Client: My target is the transposase TnpC homeodomain domain-containing protein from Reyranella soli, possibly just one domain of it: MPSDLSAQRVELDCRRAELHCRSKALKAPRRDATEAQERAFVAELDRLEVASDELEQEISDLKTRAGQPLA

My starting binder is this nanobody: QVQLVESGGGLAKPGGSLRLSCVATGTRVRLIDRGWYRQAPGKDRELVAEIDPDGTAEYADSVKGRFTISRDDAKNAVYLQMSDLKSEDTAVYYCNIGSNGGVVEDPDDAAYWGQGTRVTVSS

Folding the sequences together gives this model.
């Protein structure tokens, strides 16, 4: 039982690190980028934000089920 | 459209303090490094401070111990607390987004910058 919550926390922490790596890999468009390249950058950033919001909600839900604050 | 608005600049005396703010609109930028750059008259734009999504900050040597960068992702904002100001800190300060790896290799190449906020330090 406690190890299940710990494993879930580790899983969620790994997903957070993956999202961070994806954001770090995202290259800002250069000043001379086409409009399509700028739209693609903004679209990917929006996708990462949605994924991050969903992940933070899952972490919040886990904290509630555990009855303990998670760091 | 993504927009960046800097504020908080002004006139300060040596040893004084100012707090700069940069609010992004048009998208959330919580997952992107945020940074402050400055450009003094006749000089190239230079990195002042950067902060990653985890809150880890790095600073130019010239401002270490005097400036503090922070972020408030709920407000989509990044801040620069400037203390112990010196005349050499006089510049226009800019924030950016989309700087992967924390540093824009050529600041004139980045697509997203604010209009800047002027800081003047003089006696």
């Amino acid at each position: 039982m406690p190890s299940d919550l710990s494993a879930q926390r580790v899983e969620l922490d790994c997903r957070r690190a993956e999202l961070h790596c994806r954001s770090k890999a995202l290259k800002a468009p250069r000043r001379d980028a086409t409009e399509a390249q700028e739209r693609a950058f903004v679209a990917e950033l929006d996708r990462l934000e949605v994924a991050s919001d969903e992940l933070e909600q899952e972490i919040s839900d886990l904290k509630t089920r555990a009855g303990q604050p998670l760091a | 459209q993504v927009q960046l608005v800097e504020s908080g600049g002004g006139l300060a005396k040596p040893g004084g303090s100012l707090r700069l703010s940069c609010v992004a609109t048009g998208t959330r930028v919580r997952l992107i490094d945020r940074g402050w750059y400055r450009q003094a008259p006749g000089k190239d734009r230079e990195l002042v401070a950067e902060i990653d999504p985890d809150g880890t900050a790095e600073y130019a040597d010239s401002v270490k111990g005097r400036f503090t960068i922070s972020r408030d992702d709920a407000k989509n904002a990044v801040y620069l607390q400037m203390s112990d100001l010196k005349s050499e800190d006089t510049a226009v300060y800019y924030c950016n987004i989309g700087s992967n790896g924390g540093v824009v290799e050529d600041p004139d190449d980045a697509a997203y910058w604010g209009q800047g906020t002027r800081v003047t330090v003089s006696s």

What is the site like?

Consultant: The target's helices offer hydrophobic F41, L45 and L48 alongside charged K24, E38, E49 and D53. A loop including L26 to R31 adds basic side chains and backbone groups available for hydrogen bonds. Numbering is sequential along each chain, with no antibody scheme. All structures and binding effects here are computed, not measured.

Client: What does L31→M + D33→G + D54→V do to the binder?

Consultant: These CDR1 and CDR2 residues have no assignable contacts, because the starting design, our reference, has no reliable placement on the target. The variant is predicted to bind worse. Its placement is also uncertain, so contacts offer no explanation.

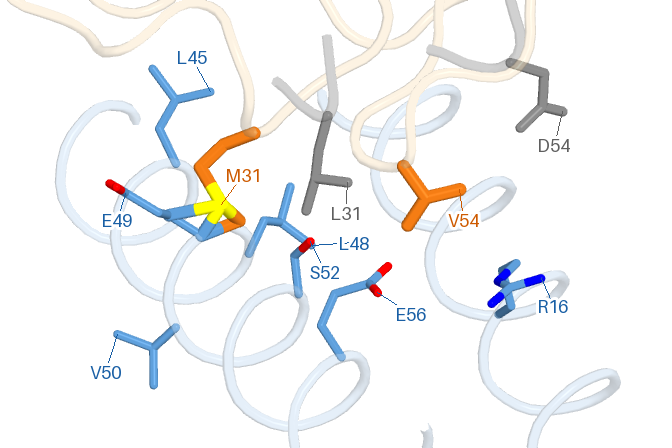
Binder replacements L31→M and D54→V near target L48, E49 and S52, with old side chains gray, new ones orange and target residues blue. In every panel, a dashed line is a polar contact in that particular model; only those that persist from model to model count as bonds in the text.

Client: And L31→V + N100→Y + D108→W?

Consultant: The old residues, in CDR1 and CDR3, have no known partners. Predicted affinity is about the same, and the reference stays. The added aromatics bring no dependable pose.

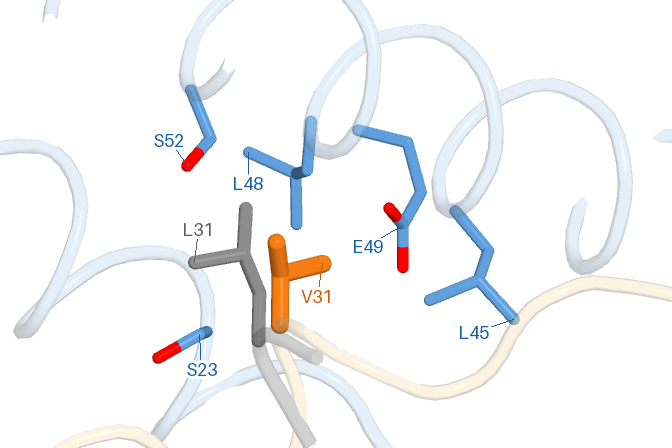
Binder L31→V with target L45, L48 and E49.

Client: What about R30→Y + S99→V + N100→F?

Consultant: These polar CDR1 and CDR3 residues likewise lack defined contacts. Replacing them is expected to hurt, and the binding geometry remains unresolved.

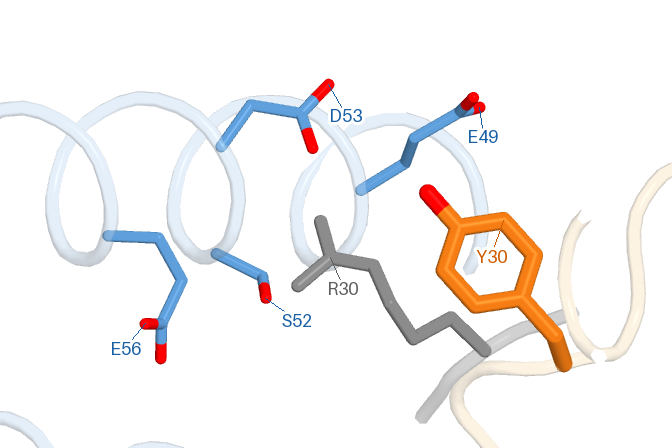
Binder R30→Y with target E49, S52 and D53.

Client: How does R30→H + N100→W compare?

Consultant: It revisits two of those positions and is about level with the reference by the score. Nothing carries forward.

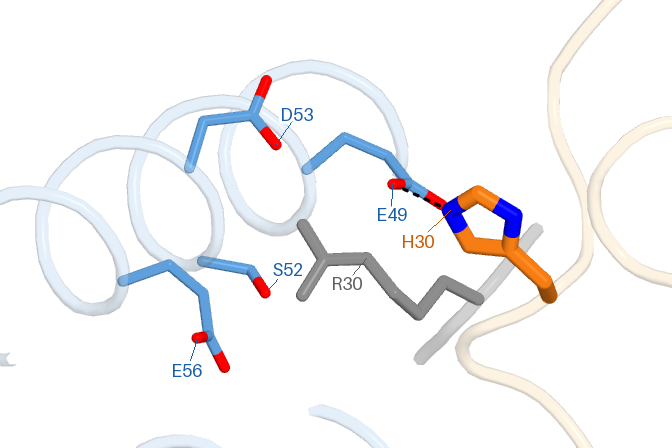
Binder R30→H with target E49, S52 and D53.

Client: What happens with T27→P + G98→E?

Consultant: Neither T27 in CDR1 nor G98 in CDR3 has an established partner. Predicted affinity is lower. Adding proline and removing glycine could both restrict the loops, but without a credible pose that is conjecture.

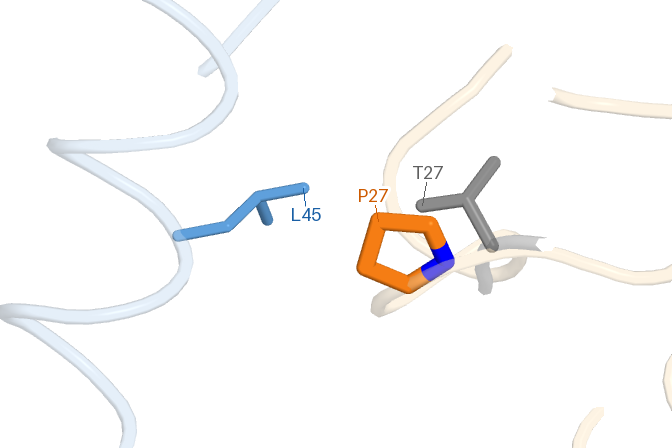
Binder T27→P near target L45, with the old binder laid onto the new pose.

Client: And R28→S + A110→Y?

Consultant: Contacts are undefined for these CDR1 and CDR3 residues too. The pair is expected to make little difference, and the nanobody still has no clear placement.

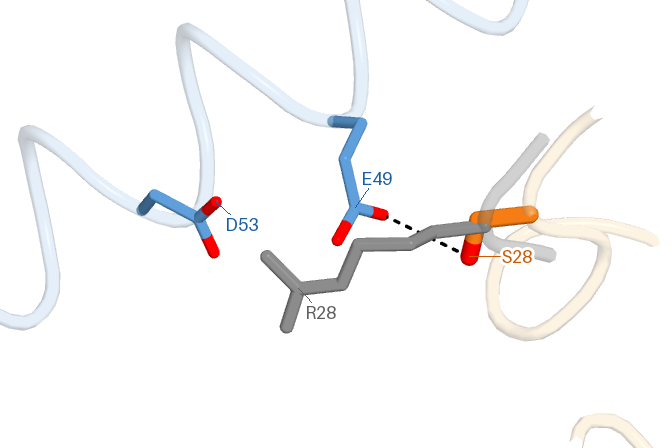
Binder R28→S with target E49 and D53.

Client: What about S99→D + A110→Y + A111→L?

Consultant: All three lie in CDR3, again without known partners. This variant is predicted to bind better and becomes the reference.

A defined pose appears along the target loop. Binder D99 rests against K27, hydrogen-bonds to the backbone of A28 and forms a salt bridge with target R30. Binder Y110 lies against target A28 and R30. Binder L111 contacts target P29, R30, R31 and E38, with a backbone-to-backbone hydrogen bond to P29.

An acid plausibly suits this basic loop, while larger side chains cover more of it than alanines can. No single replacement earns the credit, and A110→Y brings no gain in its earlier pairing.

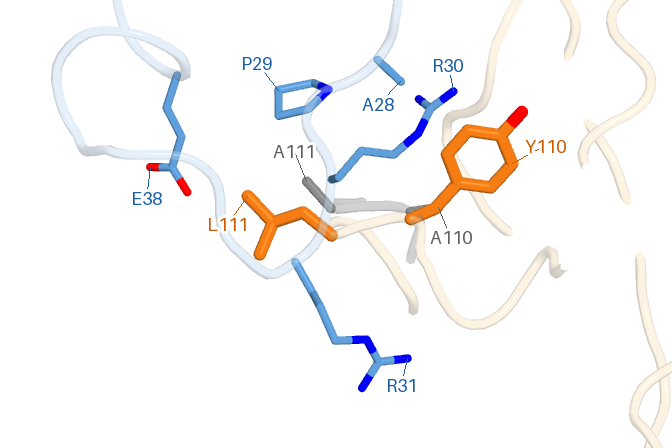
Binder A111→L and A110→Y with target A28, P29, R30, R31 and E38.

Client: From there, what does R28→Y + G98→R + Y112→L do?

Consultant: Binder R28 forms salt bridges with target E49 and D53, G98 grazes target A28, and Y112 in CDR3 sits against target P29 and F41. Predicted affinity is far lower, so the reference stays. The pose is no longer reliable. Lost charge pairing, crowding at position 98 or the missing ring at 112 could each contribute.

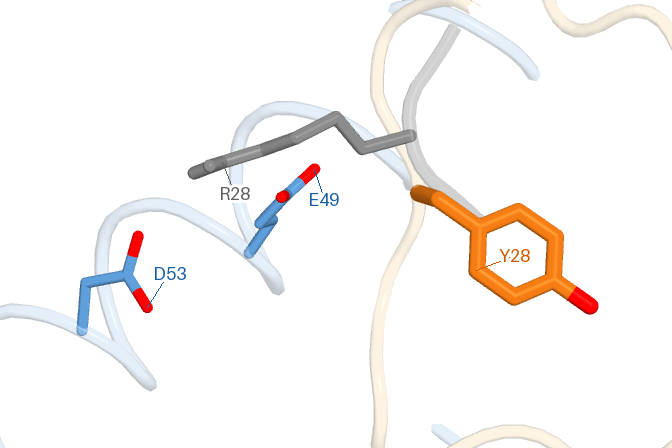
Binder R28→Y with target E49 and D53.

Client: And L31→F alone?

Consultant: Binder L31 leans on target L48 and E49. The replacement is predicted to stabilize the complex and joins the reference.

F31 keeps those partners, adds target S23 and S52, and hydrogen-bonds to S23 through its backbone. Elsewhere, binder I32 meets target L26, and binder D52 and D54 form salt bridges with target K24, although binder R28 loses its bridges. The larger ring probably fills the space between the helices better, shifting the neighboring contacts.

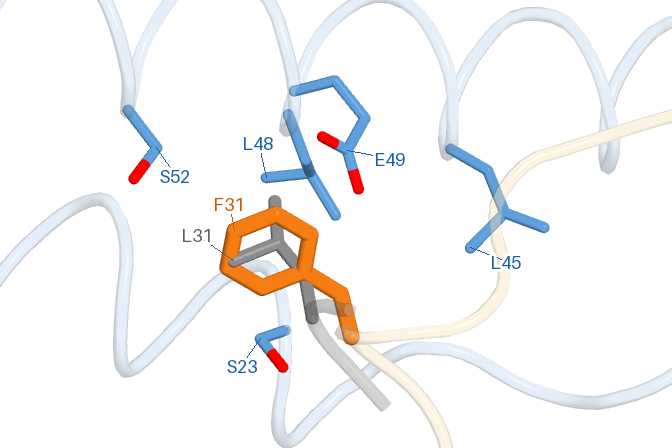
Binder L31→F with target S23, L48, E49 and S52.

Client: How does D52→T + Y110→P fare?

Consultant: Binder D52, in CDR2, pairs with target K24, while Y110 covers target A28 and R30. The variant is inferior by the score and is dropped. T52 has no lasting contact, P110 only brushes the target loop, and binder D54 also loses its bridge to K24. Those losses seem to outweigh a new backbone hydrogen bond between binder N100 and target L26.

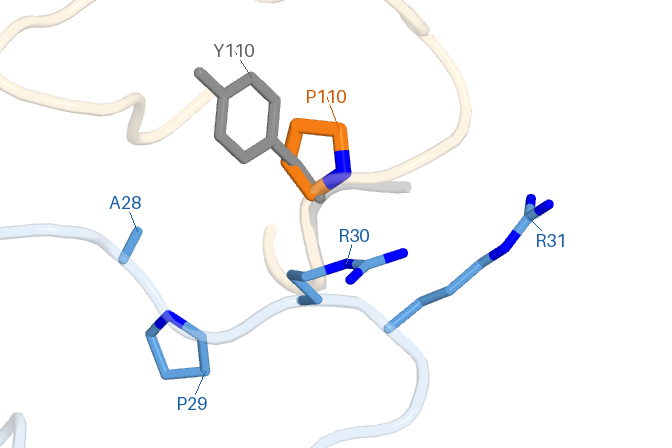
Binder Y110→P with target A28, P29, R30 and R31.

Client: What about D108→E + D109→L?

Consultant: Both CDR3 aspartates hydrogen-bond to target R31 through their backbones. Predicted affinity is essentially unchanged, and the reference stands. E108 and L109 keep those bonds, which may explain the tolerance: a backbone contact need not depend on the side chain.

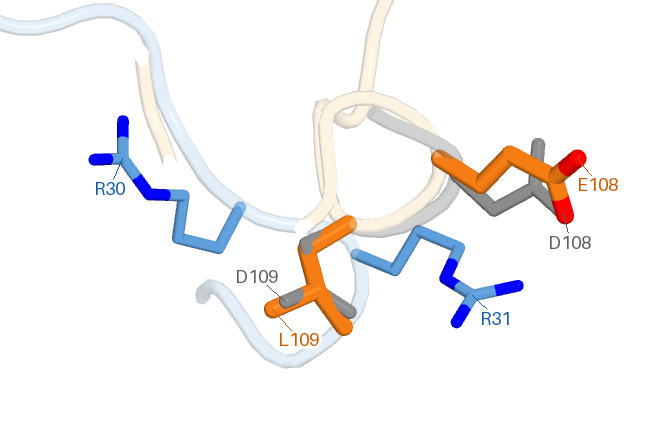
Binder D109→L and D108→E with target R30 and R31.

Client: And I97→V?

Consultant: Binder I97, in CDR3, touches target F41. Shortening it is expected neither to help nor to hurt, so isoleucine stays. Valine still reaches F41, suggesting that the extra carbon matters little.

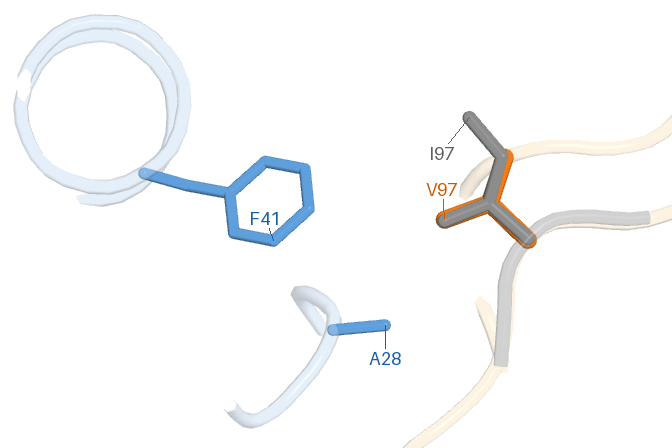
Binder I97→V with target A28 and F41.

Client: What does G98→W + D99→S do?

Consultant: Binder G98 skims target A28, while D99 engages target K27, A28 and R30. The pair is predicted to destabilize the complex greatly and is not kept. S99 preserves the K27 contact and the hydrogen bond to A28 but loses the salt bridge to R30, and W98 hardly touches A28 despite its bulk. Either the missing charge or a loop strained by tryptophan could be responsible.

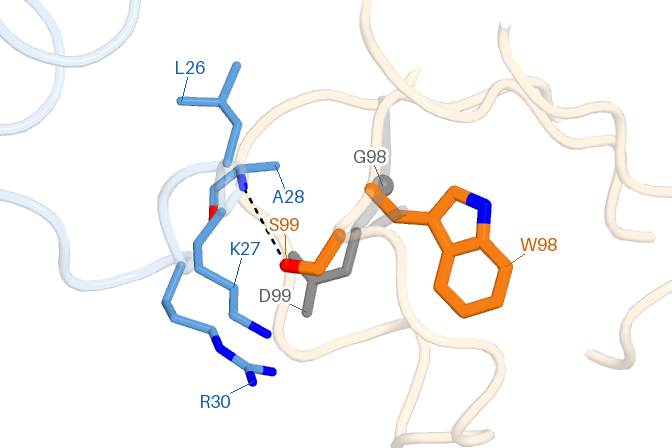
Binder D99→S and G98→W with target L26, K27, A28 and R30.

Client: And Y112→G alone?

Consultant: Binder Y112 lies against target P29 and F41 and hydrogen-bonds to E38. The variant is predicted to bind far worse, so tyrosine stays. With glycine, no trustworthy pose remains. This single replacement suggests that Y112 is an anchor spanning the target's loop and helix, though glycine's flexibility may add to the damage.

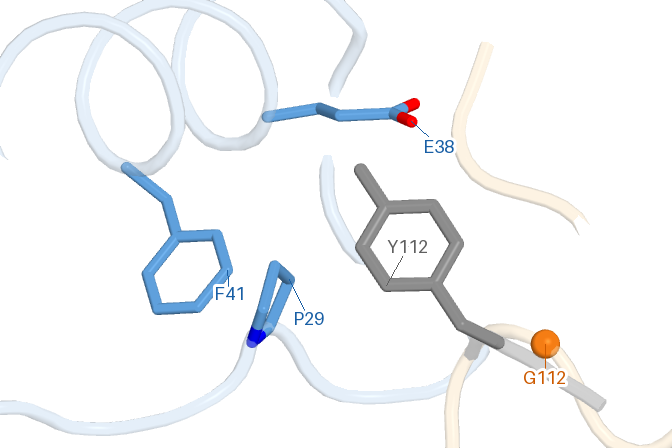
Binder Y112→G with target P29, E38 and F41.

Client: How about F31→V + D54→E + D109→S?

Consultant: Binder F31 contacts target S23, L48, E49 and S52. D54 hydrogen-bonds to target H20 and pairs with K24, and D109 has its backbone bond to target R31. This combination is expected to hurt, leaving the reference in place.

V31 keeps L48 and E49 but misses S23 and S52, E54 scarcely reaches H20, and both CDR2 bridges to K24 disappear. S109 retains the backbone bond, so positions 31 and 54 are the likelier causes.

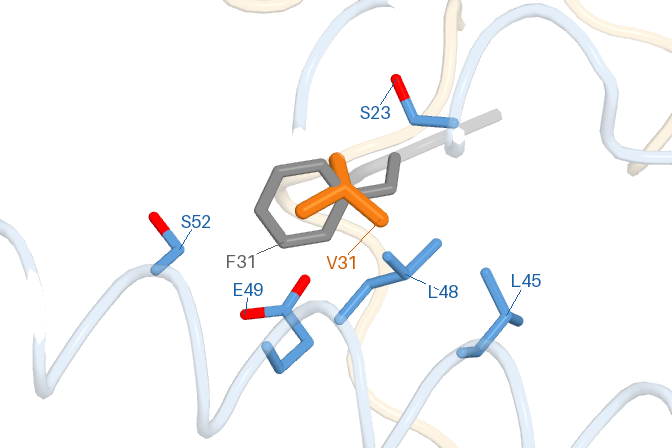
Binder F31→V with target S23, L48, E49 and S52.

Client: What about R34→M + V104→P?

Consultant: Binder R34, in CDR1, has no persistent target contact, and V104, in CDR3, just grazes target R30. Predicted affinity is higher, making this the reference.

M34 and P104 touch the target no more than their predecessors, so their own contacts do not explain it. Elsewhere, binder R28 regains its bridge to target E49, I32 meets target L45, and N100 forms a backbone hydrogen bond with target L26. An indirect effect on loop shape is plausible, from either replacement or both.

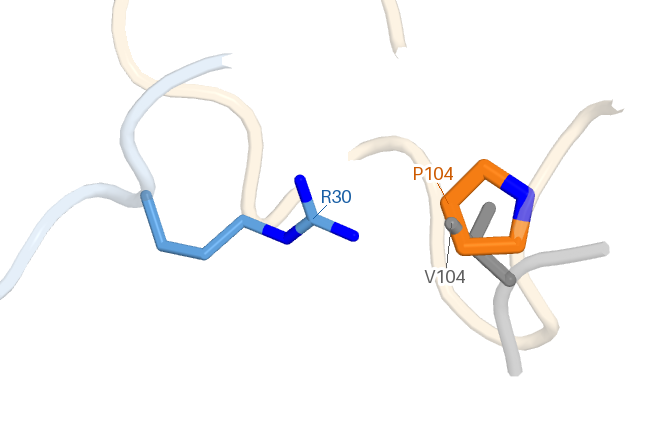
Binder V104→P with target R30.

Client: Which design is best overall?

Consultant: It carries L31→F + R34→M + S99→D + V104→P + A110→Y + A111→L: QVQLVESGGGLAKPGGSLRLSCVATGTRVRFIDMGWYRQAPGKDRELVAEIDPDGTAEYADSVKGRFTISRDDAKNAVYLQMSDLKSEDTAVYYCNIGDNGGVPEDPDDYLYWGQGTRVTVSS

It is predicted to bind far better than the starting nanobody, with moderate confidence in the modelled interface.

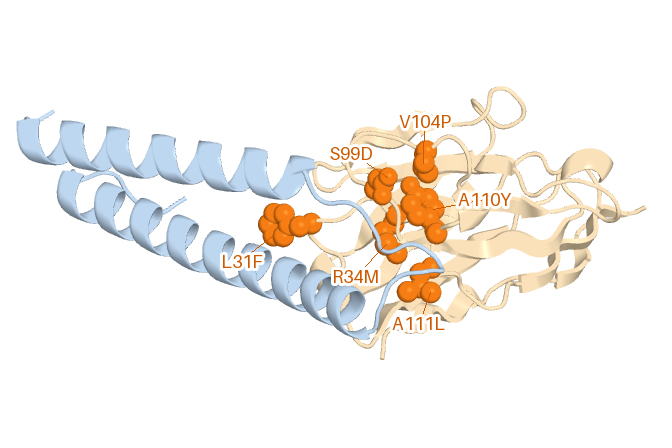
The whole final complex, with the target pale blue, the binder pale orange and side chains that differ from the start as orange spheres.

Client: So what does this target want from a binder?

Consultant: The predictions favor a CDR3 that follows the target's basic loop, with an acid at binder position 99, substantial side chains such as Y110 and L111, and tyrosine at 112 reaching target P29, E38 and F41. Against the helices, they favor phenylalanine at binder position 31, supported by hydrophobic I32 and isoleucine or valine at 97. The evidence is cleanest for F31 and Y112, whose effects are isolated.

Around these, the predictions favor complementary charges: binder R28 and R30 facing target E49 and D53, and possibly the CDR2 aspartates near target K24. M34 and P104 are favored as a pair, while positions 108 and 109 appear more tolerant. The predictions argue against stripping the ring from 112 and, less certainly because those replacements come in combinations, against bulk at 98, a neutral residue at 99, a small side chain at 31 or proline at 110.